The site on this target sets two chemical demands side by side. Most of it is greasy and shallow: helix residues I16, I20, I87 and M91 offer hydrophobic surface, while A23 and A24 leave little to grip. Around that patch lie groups that want polar partners, among them the acid D27, the amides of Q19 and N90, and the basic K11. A binder must cover the first kind without stranding the second.

The target was an Asp23/Gls24 family envelope stress response protein from Anaerococcus, possibly just one domain of it. The binder was a nanobody, numbered sequentially along its chain. Every structure and every outcome described here was computed by a model; none was observed in an experiment.

Target sequence: MSGSFINGSVKIADEILDQIAVAAASDVYGVYCEDNQDKSFRLHKRNSKSKVKKHGENLHFTLDVNFDRNINVRKTVKKIQENVKNIVENMTGISVTRVDVNVGNLEI

Starting design: QVQLVESGGGLVQAGGSLRLSCAASGSSRIFGLFGWYRQAPGKQRELVAAILSNGSTLYADSVKGRFTLSRDNAKNTVYLQMNSLKPEDTAVYYCNVARRNGYWGQGTQVTVSS

The predicted pose of the binder on its target:
Amino acid sequence: MSGSFINGSVKIADEILDQIAVAAASDVYGVYCEDNQDKSFRLHKRNSKSKVKKHGENLHFTLDVNFDRNINVRKTVKKIQENVKNIVENMTGISVTRVDVNVGNLEI
Amino acid sequence: QVQLVESGGGLVQAGGSLRLSCAASGSSRIFGLFGWYRQAPGKQRELVAAILSNGSTLYADSVKGRFTLSRDNAKNTVYLQMNSLKPEDTAVYYCNVARRNGYWGQGTQVTVSS
Repeated sequence: MSGSFINGSVKIADEILDQIAVAAASDVYGVYCEDNQDKSFRLHKRNSKSKVKKHGENLHFTLDVNFDRNINVRKTVKKIQENVKNIVENMTGISVTRVDVNVGNLEI
Repeated sequence: QVQLVESGGGLVQAGGSLRLSCAASGSSRIFGLFGWYRQAPGKQRELVAAILSNGSTLYADSVKGRFTLSRDNAKNTVYLQMNSLKPEDTAVYYCNVARRNGYWGQGTQVTVSS
């Protein structure tokens, strides 16, 4: 199921890349993991998840996250994208060229 | 430049434990985007454990539950506690900070006999 990515002499499993991405996203203010406190607020996916894919020599991530109430969605998505890119590139040396963010708990 | 020295490796029987140390001179990089890597003979070096700038720790599935990363700020040292060791954990272990991929120390050999 899981693949791996190589940068020079370093092999990094997809599950580690996904764990890094989730941790980086969760580090952004107003972004959270599972919470049981408000069922009506949580009609969507409750857990942050990441799916990494190789695209050429680059990484693309698709993240499923939840936001706190009254958070600026556009700014927070941008911070997630920046933080995931920065942390993954710093840890691995592999370029991240796309981070797609799905917000599962937005009340429209 | 930060100098990183790995130590604590050795020969151990399967099921045993070892604690690896990574000591750094200077302060600025060991606590942010730090990772432990290993390389078995004939294989590529792989990331096995990492600590993020927010203090979160991450582990490869092959070591999760058995390895624990910790740090001692007073000693400027990071540790990898390796429990329930298996022969497939046999490798040279390296520590590295972010943005130094390509610049590796001597590492510390871990050999797990069956």

The starting design had no reliably predicted placement on the target, so its own contacts could not be described.

Variant 1: L58I

Here L58I, in the binder's CDR2, was examined. Predicted binding to the target was essentially unaffected by it. I58 was modelled against target residues I16, Q19 and I20, a sensible place for a greasy side chain. Leucine and isoleucine are alike in size and polarity, which may be why little changed. The working design remained the starting one.

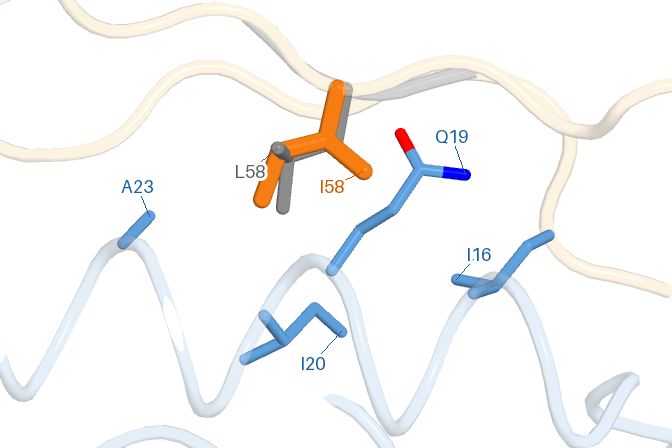
The binder's L58I change, with the old side chain in gray, the new one in orange and target residues I16, Q19, I20 and A23 in blue. Only one of the repeated predictions is pictured each time, with dashes for its possible hydrogen bonds; the discussion ignores those that don't recur across predictions.

Variant 2: F34H and R99L

All told, the variant with F34H in CDR1 and R99L in CDR3 was predicted to bind the target about as well as before. The first change swapped an aromatic ring for a more polar one; the second removed a positive charge. Neither position could be placed with confidence before or after, so the contacts gave no explanation. Neither change was kept.

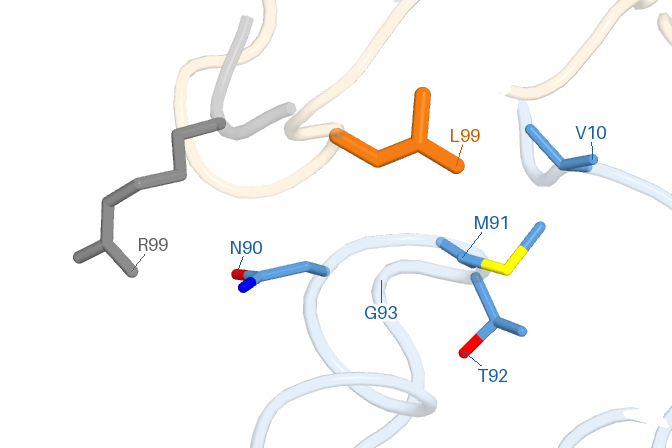
The binder's R99L change near target residues V10, N90, M91, T92 and G93.

Variant 3: S53P, N54R and L58I

Binding after S53P, N54R and L58I, all in CDR2, was predicted to be stronger. P53 lightly touched the target's D27, R54 lay against the same acid, and I58 rested on I16 and Q19. A positive arginine beside a negative aspartate is a natural pairing and may have helped. L58I alone had made little difference, but the three changes were not separated further. All three entered the working design.

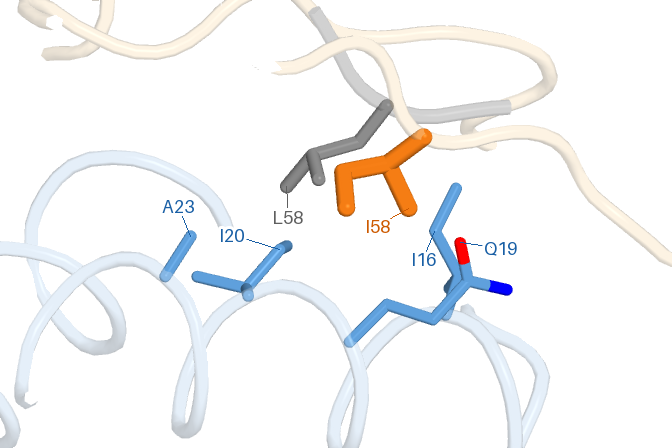
The binder's L58I change beside target residues I16, Q19, I20 and A23.

Variant 4: A50L, P53R and I58S

The predicted grip of the variant carrying A50L, P53R and I58S, again all in CDR2, loosened. In the working design, A50 had sat against the target's M91, P53 had brushed D27, and I58 had covered I16 and Q19. None of the three replacements could be placed reliably. Serine is smaller and more polar than isoleucine, a poor match for I16, though the loss cannot be assigned to any one change. The working design stood.

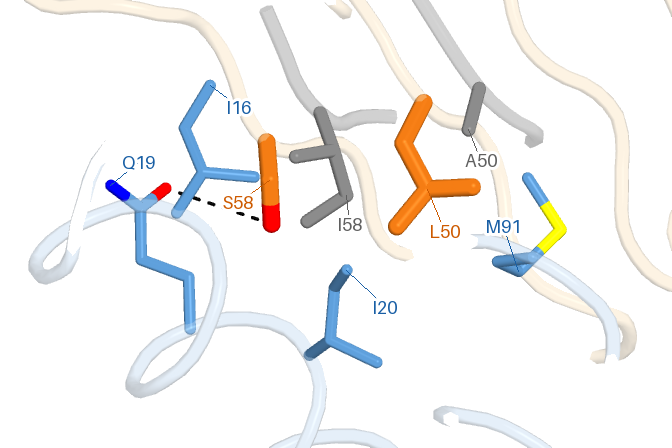
The binder's I58S and A50L changes, with target residues I16, Q19, I20 and M91.

Variant 5: F34W

Predicted affinity following F34W, in CDR1, turned out nearly unchanged. F34 had made only slight contact with the target's M91, and W34 made no lasting contact at all. One aromatic side chain had replaced another at a position that contributed little directly, which fits the small effect. The change was not adopted.

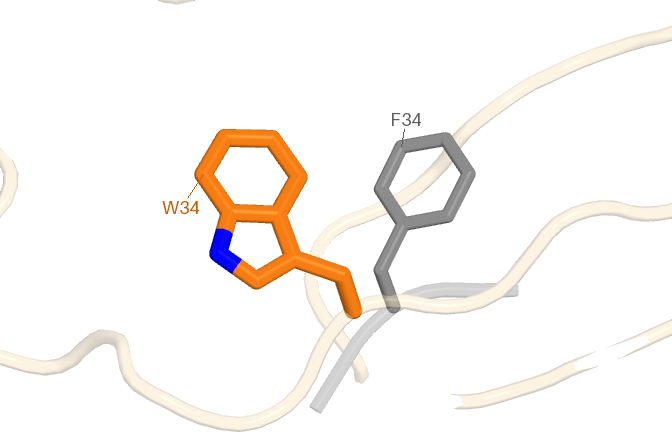
The binder's F34W change, with no target residue close enough to be drawn.

Variant 6: F34W and L52F

Here F34W was examined again, now joined by L52F in CDR2. Predicted binding to the target was diminished by the pair. L52 had touched the target's A23; F52 reached I20, A23 and A24, and P53 gained contact with D27. W34 still found no steady partner. The binder also shifted in its modelled placement, so the wider contact did not explain the loss. Neither change was kept.

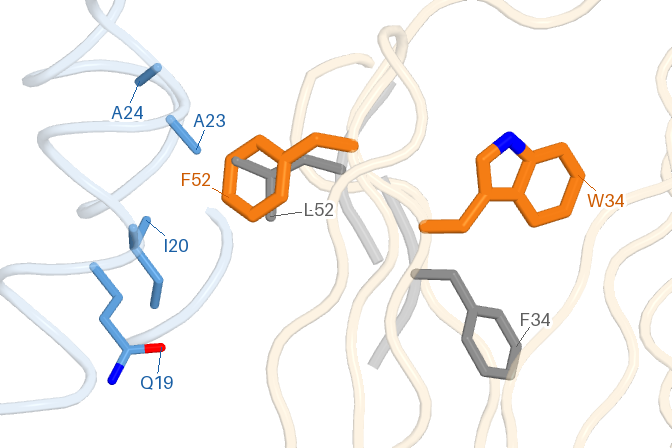
The binder's L52F and F34W changes, with target residues Q19, I20, A23 and A24.

Variant 7: L33P and L52F

All told, the variant pairing L33P in CDR1 with L52F in CDR2 was predicted to bind the target more strongly. L33 had touched the target's I87 and M91; P33 kept only I87. F52 spread from A23 to I20 and I87, while Y37 met M91 and P53 met D27. The larger aromatic ring probably covered more of the greasy patch, but the pair was not separated. Both changes joined the working design.

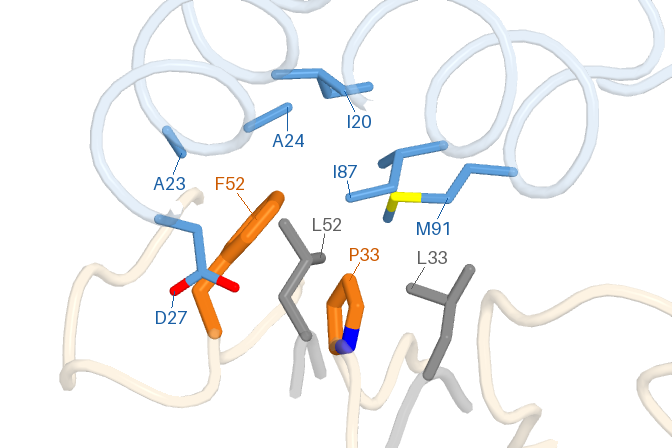
The binder's L52F and L33P changes, with target residues I20, A23, A24, D27, I87 and M91.

Variant 8: P33V and A50K

Binding after P33V in CDR1 and A50K in CDR2 was predicted to be far weaker. P33 had rested on the target's I87 and A50 had lightly touched M91; neither V33 nor K50 could be placed with confidence. A long, charged lysine would be expected to sit poorly beside greasy M91, though P33V may have contributed too. The working design was left alone.

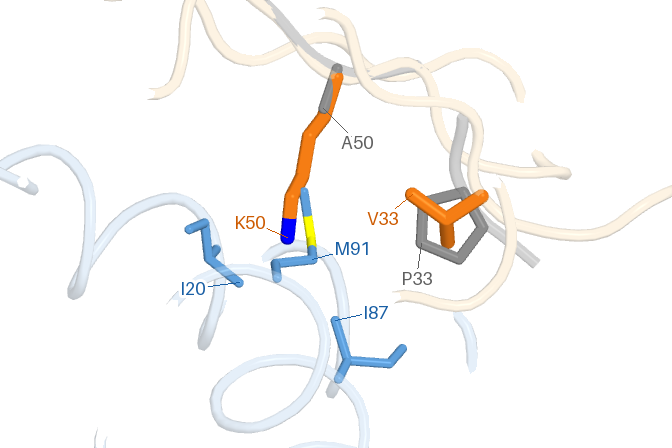
The binder's P33V and A50K changes, laid onto the earlier design's pose, with target residues I20, I87 and M91.

Variant 9: G102S

The predicted grip of the G102S variant, changed in CDR3, tightened. G102 had no steady contact, whereas the side chain of S102 hydrogen-bonded to the backbone of the target's N90. P33 and F52 now also touched M91, and A98 touched N90, though Y37 lost M91. Serine supplied a polar group that glycine lacks, a likely source of the gain. S102 was carried forward.

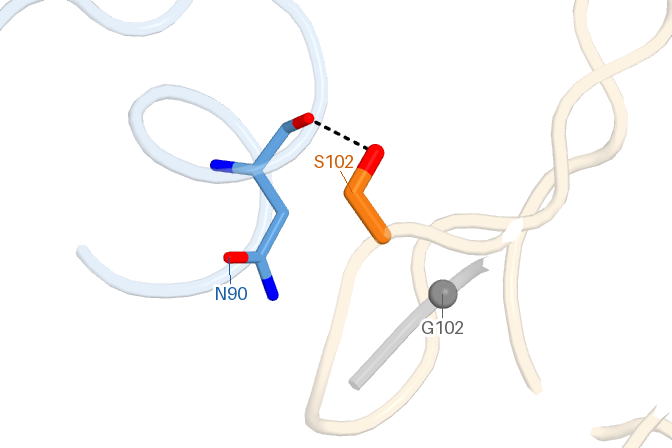
The binder's G102S change beside target residue N90.

Variant 10: F52L

Predicted affinity following F52L, in CDR2, turned out lower. F52 had covered the target's I20, A23, A24, D27, I87 and M91; L52 kept only A23, A24 and I87. Contacts from P53 to D27 and from R100 and S102 to N90 also disappeared, despite small gains by Y59 at Q19 and A60 at I16. Leucine, smaller and without an aromatic ring, probably covered too little. F52 stayed in the working design.

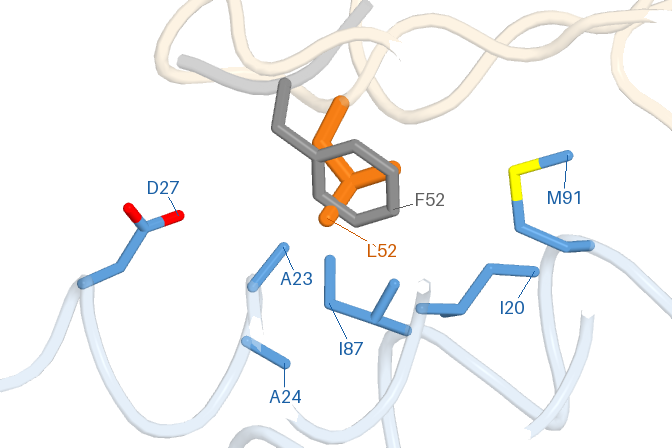
The binder's F52L change, with target residues I20, A23, A24, D27, I87 and M91.

Variant 11: P53H and R54I

Here P53H and R54I, neighbors in CDR2, were examined. Predicted binding to the target was greatly diminished by them. R54's side chain had hydrogen-bonded to the backbone of the target's S26, and the residue had lain against D27. I54 touched S26 and kept its own backbone's bond to D27, but isoleucine has no charge to offer that acid. H53 only grazed D27, and the binder shifted, losing contacts to V10, K11 and N90. The two effects were not separated, and neither change was kept.

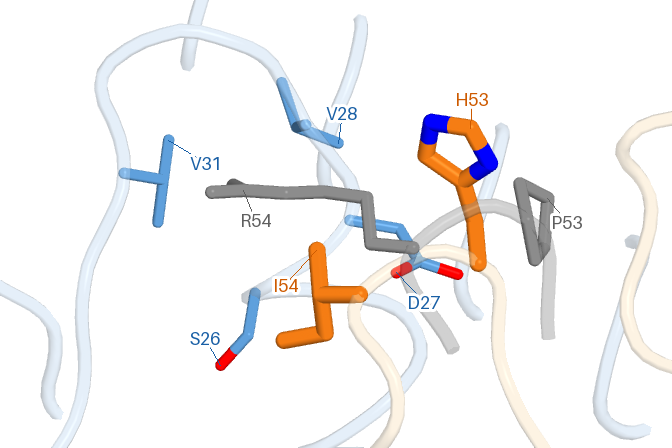
The binder's R54I and P53H changes, with target residues S26, D27, V28 and V31.

Variant 12: I58S and R100T

All told, the variant with I58S in CDR2 and R100T in CDR3 was predicted to bind the target much more weakly. S58 still met the target's I16 and Q19 but lost I20, and T100 lost the backbone hydrogen bond that R100 had made to N90. Contacts from P53 to D27 and S102 to N90 went too, while E46 gained K11 and L47 gained I16. Small, polar serine probably suited the greasy patch poorly, but R100T clouds the verdict. Both changes were dropped.

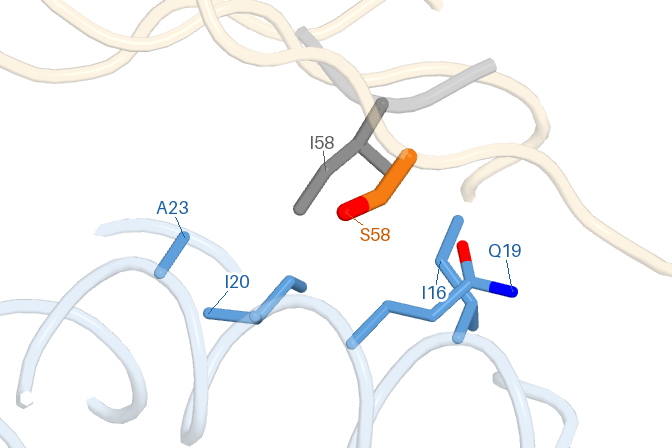
The binder's I58S change, with target residues I16, Q19, I20 and A23.

Variant 13: A98T and R99N

Binding after A98T and R99N, both in CDR3, was predicted to be about the same. T98 kept the target's N90 and added I87, and residue 99 kept its backbone hydrogen bond to N86, a bond that does not rely on the side chain. Yet P33 lost M91, and R100 and S102 lost their hydrogen bonds to N90. Those losses would suggest a weaker result, so the contacts explain this one only partly. The working design did not change.

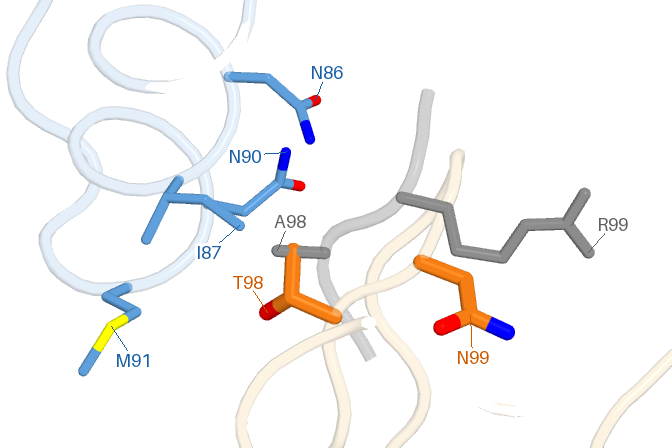
The binder's A98T and R99N changes, with target residues N86, I87, N90 and M91.

Variant 14: F34W and N101G

The predicted grip of the variant with F34W in CDR1 and N101G in CDR3 tightened. Residue 34 had no steady contact before or after. N101 had only skimmed the target's N90, while G101 formed a backbone hydrogen bond to it, even as P33 lost M91 and R100 lost its own bond to N90. Glycine, having no side chain, may have let the loop come closer. F34W alone had earlier done little, but in a different working design, so credit remains shared. Both changes were carried forward.

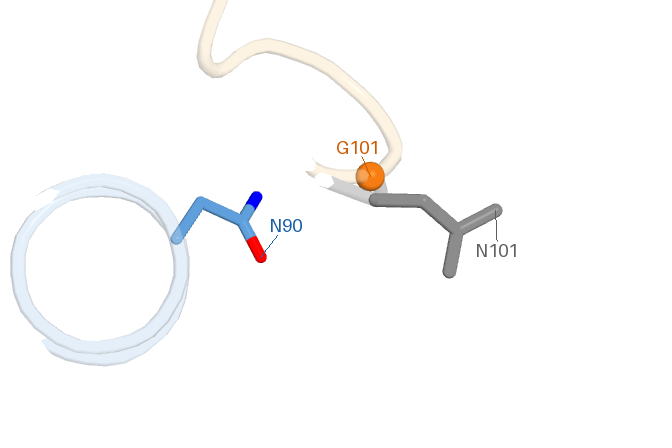
The binder's N101G change beside target residue N90.

Variant 15: I58L and Y59L

Predicted affinity following I58L and Y59L, adjacent in CDR2, turned out lower. I58 had covered the target's I16, Q19 and I20; L58 lost I20. Residue 59 grazed I16 both before and after. The lost I20 contact may have mattered, but leucine is just as greasy as isoleucine, and Y59L also removed an aromatic, partly polar side chain. The cause stayed open, and the working design was retained.

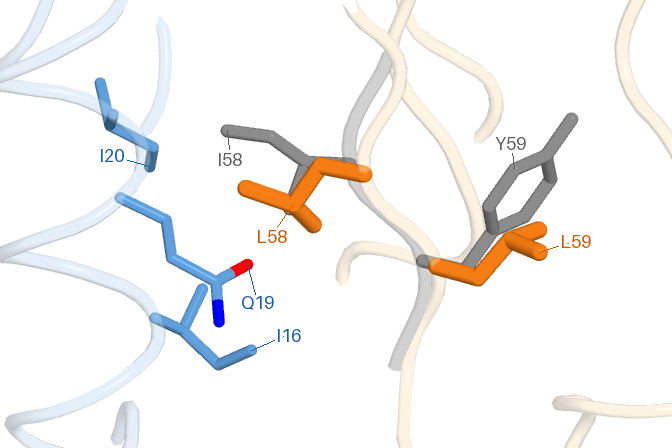
The binder's I58L and Y59L changes, with target residues I16, Q19 and I20.

Variant 16: F31N

Here F31N, in CDR1, was examined. Predicted binding to the target was diminished by it. Neither F31 nor N31 held a steady contact, so any effect was indirect. G101 and S102 lost their hydrogen bonds to the target's N90, while F52 gained A24 and I87. Replacing a greasy aromatic with a polar amide may have disturbed the binder's own loops, though the contacts cannot show this. F31 was kept.

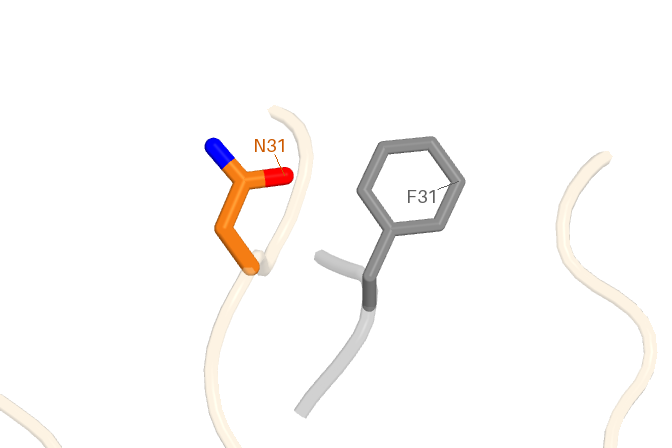
The binder's F31N change, with the old binder laid onto the new pose and no target residue close enough to be drawn.

Variant 17: F52L and S56T

All told, the variant combining F52L and S56T, both in CDR2, was predicted to bind the target much more weakly. L52 gave up the target's I20 and M91, though it gained A24 and I87. T56 settled on A23 and hydrogen-bonded to D27, but P53 lost D27, I58 lost I16 and G101 lost N90. The smaller, non-aromatic leucine again seems a likely liability, with S56T's share unknown. Neither change was adopted.

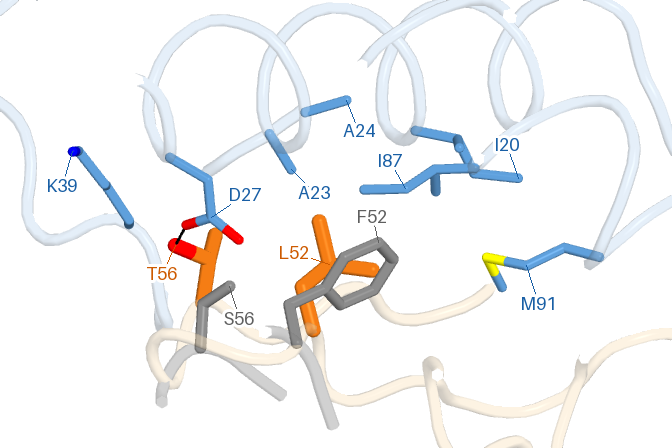
The binder's F52L and S56T changes, with target residues I20, A23, A24, D27, K39, I87 and M91.

What this target wants

The best design overall was the variant with F34W and N101G, built on L33P, L52F, S53P, N54R, L58I and G102S. It was predicted to bind far more strongly than the starting design, with a confidently modelled interface.

Final design: QVQLVESGGGLVQAGGSLRLSCAASGSSRIFGPWGWYRQAPGKQRELVAAIFPRGSTIYADSVKGRFTLSRDNAKNTVYLQMNSLKPEDTAVYYCNVARRGSYWGQGTQVTVSS

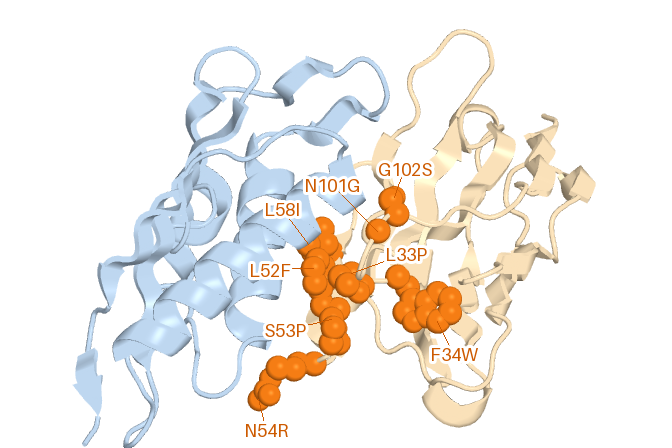
The whole final complex, with the target in pale blue, the binder in pale orange and the side chains that differ from the start shown as orange spheres.

The predictions favor a large aromatic at binder position 52, where phenylalanine covers I20, A23 and M91; leucine there fared worse even as a lone change. Position 58 favors a greasy side chain over I16, Q19 and I20. Serine there appeared only in weaker combinations, and the preference for isoleucine over leucine is less certain.

Opposite S26 and D27, the predictions favor P53 with a positively charged R54, though these were never tested apart. Near N90, S102 has the clearest support, having helped alone; G101 is promising but arrived with F34W. Framework residues complete the interface: Y37 and L47 at M91, Q44 and R45 at K11.

The predictions advise against enlarging or charging A50, replacing P33 with valine, or replacing R100 with threonine, although each was tried only in company. F31 is worth keeping despite its lack of contact. Positions 34, 98 and 99 seem more forgiving. Above all, a new contact is no guarantee: several weaker variants gained some while losing others.